User: The target is the Apple domain of human plasma kallikrein: CHSKIYPGVDFGGEELNVTFVKGVNVCQETCTKMIRCQFFTYSLLPEDCKEEKCKCFLRLSMDGSPTRIAYGTQGSSGYSLRLC

The starting antibody Fv, numbered sequentially along each chain, is: VH: EVQLVESGGGLVQPGGSLRLSCAASGFTFSDYYMNWVRQAPGKGLEWVGEIRIKTVKYTTHYAESVKGRFTISRDDSKNSLYLQMNSLKTEDTAVYYCARFNDFRIDDDDEDYQKMPWGQGTTVTVSS VL: DIVMTQTPLSLSVTPGQPASISCKSSQSSPNIDWSDYLNWVLQKPGQSPQRLIYEASNRVSGVPDRFSGSGSGTDFTLKISRVEAEDVGVYYCMQSLLHLTFGQGTKLEIK

Advisor: All structures and binding outcomes here are computed predictions, not experimental measurements.

User: What do VH D103W, VH Y113M and VL S96N do together?

Advisor: The calculation strongly disfavors them, so the start remains the template. VH Asp103 forms a salt bridge with target Arg36, which neutral tryptophan cannot make. VH Met113 loses tyrosine's contact with target Ile35, while VL Asn96 gains a backbone hydrogen bond to target Arg36. The lost charge pair is a plausible cause, though no swap is isolated.

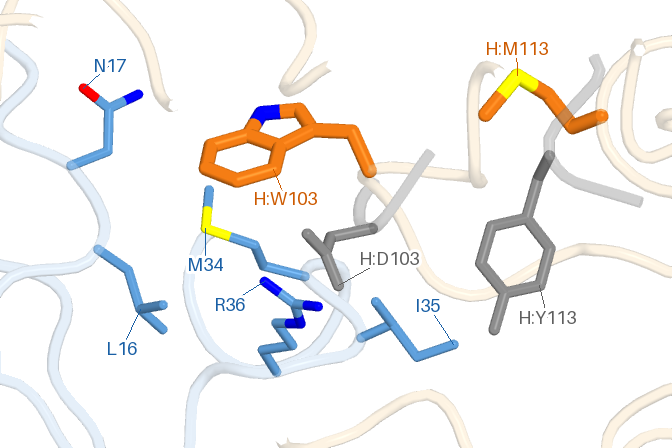
VH D103W and Y113M near target Met34, Ile35 and Arg36, with old side chains gray, new ones orange and target residues blue. These views use one predicted model apiece and draw its polar contacts as dashes; a bond that most other predictions lack is treated as absent in the text.

User: What about VH F104L?

Advisor: It makes little difference, and the template stays. Phenylalanine in this CDR-H3 position lies against target Lys33 and Met34, whereas the smaller leucine keeps only the methionine.

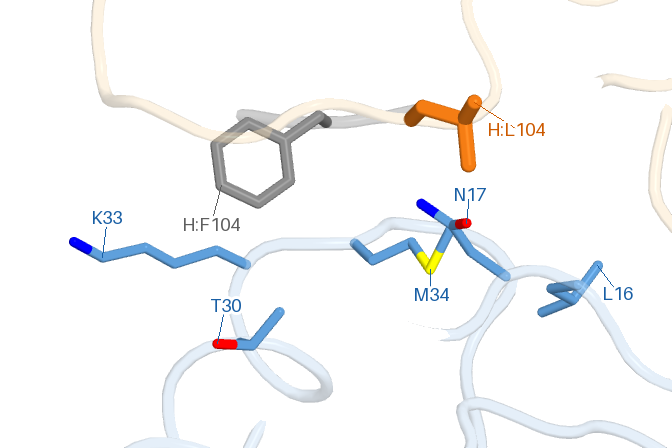
VH F104L beside target Lys33 and Met34.

User: And VH F104W?

Advisor: This mutant is slightly favored and becomes the template. Tryptophan keeps both of phenylalanine's partners and also reaches target Thr30, suggesting that its broader ring covers this patch better.

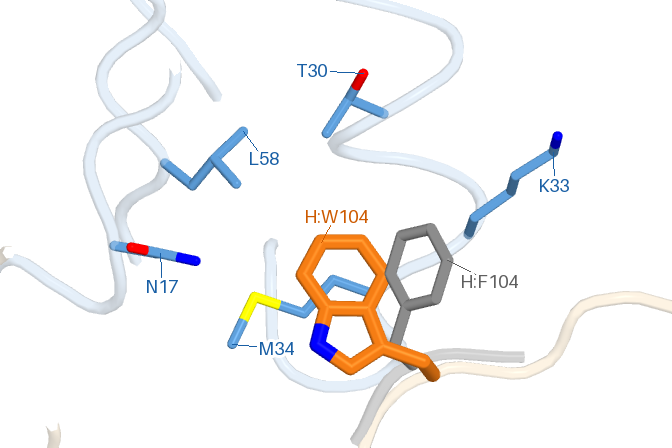
VH F104W beside target Thr30, Lys33 and Met34.

User: How does VH I53P with VH R105D fare?

Advisor: The pair is slightly disfavored and is dropped. Proline removes only a glancing contact with target Asn17. VH Asp105 turns a like-charge encounter with target Arg82 into a salt bridge, but VH Glu50 loses its bridge to target Arg36, possibly offsetting that gain.

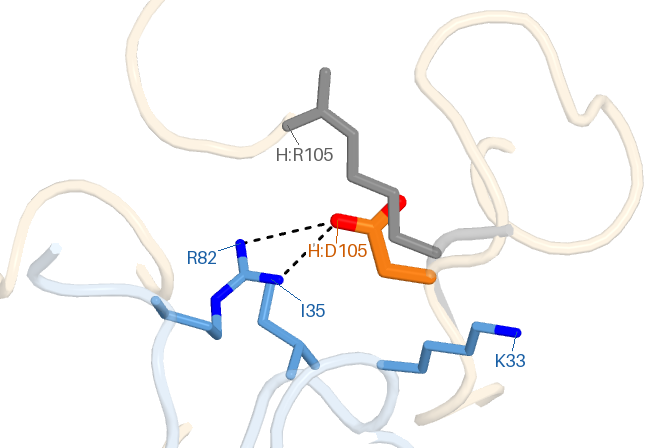
VH R105D near target Lys33, Ile35 and Arg82.

User: What happens with VH R52K and VL S29K?

Advisor: The calculation slightly favors them, and both join the template. Like arginine, VH Lys52 in CDR-H2 pairs with target Glu14 and hydrogen-bonds to the target Glu15 backbone, but it avoids the close approach to positive target Arg36. VL Lys29 still touches target Asp63, without serine's hydrogen bond. Reduced repulsion may help, although the swaps cannot be separated.

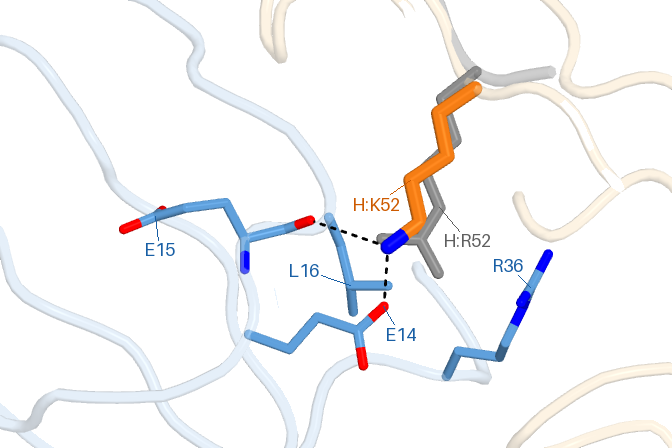
VH R52K near target Glu14, Glu15 and Arg36.

User: And VH K52D with VL D36Y?

Advisor: This mutant is disfavored and set aside. VH Asp52 loses both of lysine's bonds and brings negative charge toward target Glu14 and Glu15. VL Tyr36 still rests against target Ile35 and Arg82 but lacks aspartate's salt bridge to the latter. Either lost charge pair could matter.

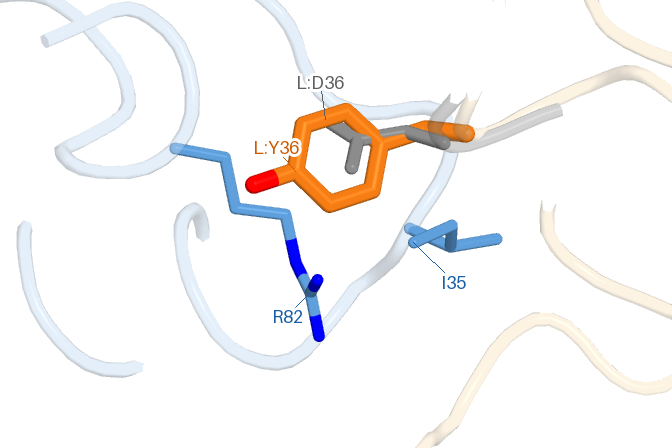
VL D36Y beside target Ile35 and Arg82.

User: What about VH K52R, VH R105D and VL L98H?

Advisor: The calculation disfavors the trio, leaving the template unchanged. VH Asp105 pairs with target Arg82, and VL His98 hydrogen-bonds to the target Met62 backbone. However, VH Arg52 again puts positive charge near target Arg36, and contacts with target Leu16, Ile35 and Leu58 are lost elsewhere. These costs may outweigh the new bonds.

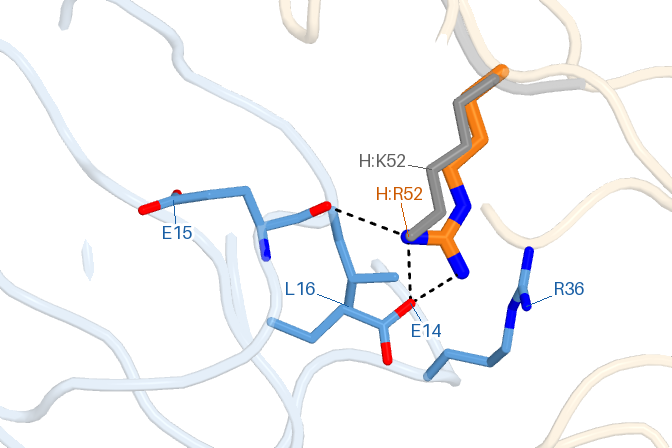
VH K52R near target Glu14, Glu15 and Arg36.

User: What does VH R105D do alone?

Advisor: It is strongly disfavored and is not kept. Aspartate retains the backbone hydrogen bond with target Lys33 and gains the bridge to target Arg82, so its own contacts do not explain the result. Losses elsewhere, including VL Leu97 against target Arg36, may contribute.

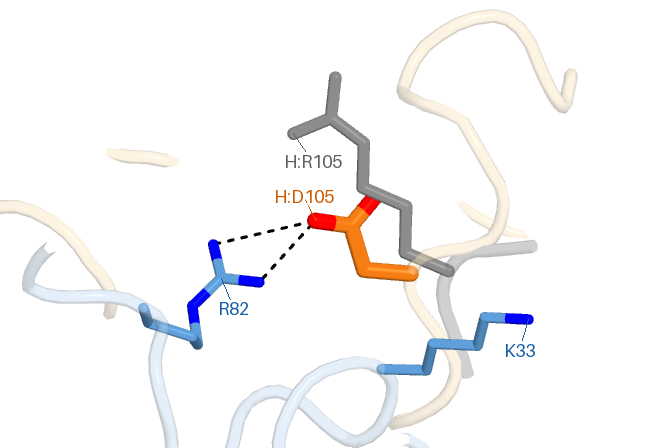
VH R105D beside target Lys33 and Arg82.

User: How about VH W104Y with VL L97Q?

Advisor: Together they are disfavored, and the template stands. VH Tyr104 keeps target Thr30 and Met34 but gives up Lys33 and Leu58. In CDR-L3, VL Gln97 trades leucine's contacts with target Arg36 and Leu60 for a hydrogen bond to the target Ser61 backbone. Reduced nonpolar contact is a likely cost.

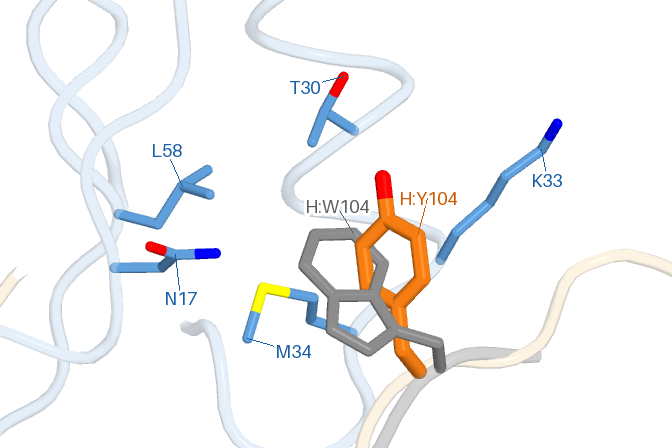
VH W104Y near target Thr30, Lys33, Met34 and Leu58.

User: And VH I53P by itself?

Advisor: The calculation is essentially indifferent, so isoleucine stays. It only grazes target Asn17, and proline has no lasting contact. VH Glu50 again loses its bridge to target Arg36, which suggests that this bridge is dispensable.

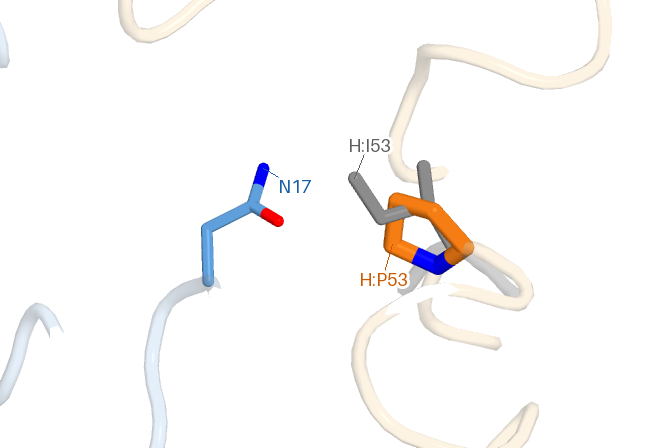
VH I53P near target Asn17.

User: What about VL D36Y alone?

Advisor: The swap is disfavored and left out. Tyrosine in this CDR-L1 position hydrogen-bonds to the backbone of target Arg82, but that arginine loses its salt bridges with both VL Asp36 and VL Glu55. A neutral bond seems a poor substitute for an acidic partner.

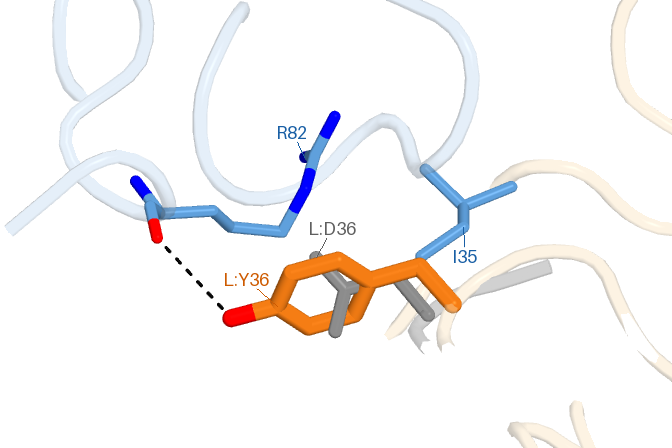
VL D36Y next to target Ile35 and Arg82.

User: What comes of VH R105D, VL D36L and VL L97Y?

Advisor: Slightly favored by the calculation, this mutant becomes the template. VL Tyr97 keeps target Leu60, reaches target Gln38 and hydrogen-bonds to the target Ser61 backbone. VL Leu36 stays against target Ile35 and Arg82, while the arginine's charge pairing passes from VL Asp36 and Glu55 to VH Asp105. Perhaps that aspartate is tolerated once a competing acid is gone, or perhaps the tyrosine compensates for it.

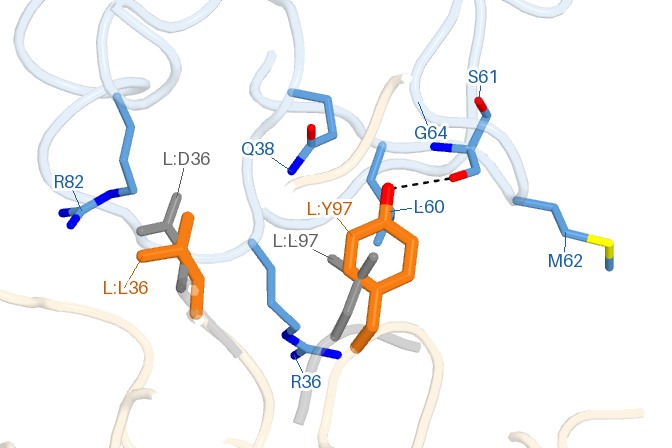
VL L97Y and D36L near target Gln38, Leu60, Ser61 and Arg82.

User: How does VH D105P fare?

Advisor: It is neither favored nor disfavored, and aspartate stays. Proline loses the bridge to target Arg82 and the backbone hydrogen bond with target Lys33. A new salt bridge between VH Asp107 and target Lys33 may make up the difference.

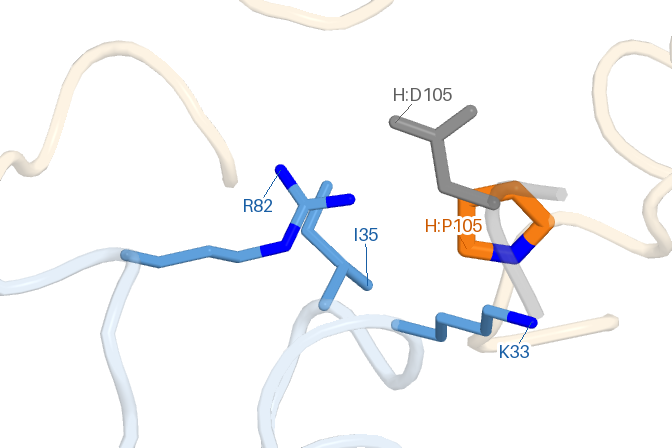
VH D105P near target Lys33, Ile35 and Arg82.

User: And VL Y97L?

Advisor: The calculation disfavors this reversal, so tyrosine remains. Leucine keeps target Leu60 and the backbone hydrogen bond to target Arg36, but loses target Gln38 and Ser61. This isolates a benefit of tyrosine, probably from combining a broad ring with hydrogen bonding.

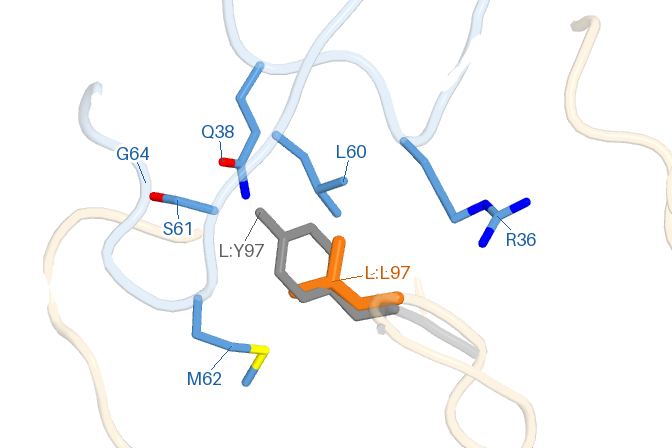
VL Y97L near target Arg36, Gln38, Leu60 and Ser61.

User: What does VL L98H do alone?

Advisor: It is slightly favored and enters the template. Histidine keeps leucine's contact with target Met62, loses a backbone hydrogen bond to target Arg36 and gains a hydrogen bond to target Glu14. Its polar ring may suit a site between a greasy side chain and an acid.

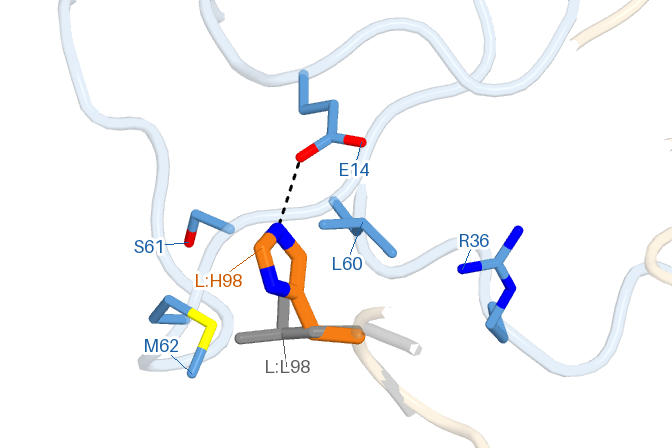
VL L98H near target Glu14, Arg36 and Met62.

User: Which design comes out best overall?

Advisor: The calculation strongly favors this last template over the start. It carries VH R52K, F104W and R105D with VL S29K, D36L, L97Y and L98H, and its interface is predicted with confidence: VH: EVQLVESGGGLVQPGGSLRLSCAASGFTFSDYYMNWVRQAPGKGLEWVGEIKIKTVKYTTHYAESVKGRFTISRDDSKNSLYLQMNSLKTEDTAVYYCARFNDWDIDDDDEDYQKMPWGQGTTVTVSS VL: DIVMTQTPLSLSVTPGQPASISCKSSQSKPNIDWSLYLNWVLQKPGQSPQRLIYEASNRVSGVPDRFSGSGSGTDFTLKISRVEAEDVGVYYCMQSYHHLTFGQGTKLEIK

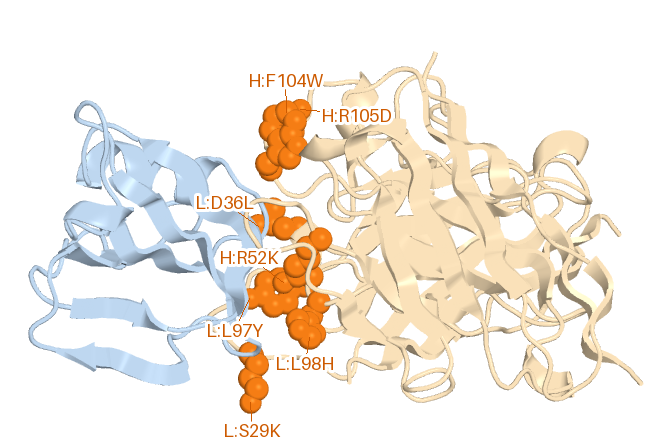
The whole final complex, with the target pale blue, the binder pale orange and side chains that differ from the start as orange spheres.

User: What does this target want from a binder?

Advisor: The predictions favor complementary charges: aspartate at VH 103 for target Arg36 and lysine at VH 52 for target Glu14, though both lessons come from combined swaps. They also favor rings, with tryptophan at VH 104 over target Met34, tyrosine at VL 97 across target Gln38, Leu60 and Ser61, and histidine at VL 98 between target Glu14 and Met62. The unchanged VH Tyr33, VL Asn31 and VL Tyr37 supply hydrogen bonds to the target backbone.

The predictions argue against an acid at VH 52, a bulky neutral residue at VH 103 and tyrosine at VL 36. A new salt bridge is no guarantee either: aspartate at VH 105 is favored only in the company of VL Leu36 and VL Tyr97.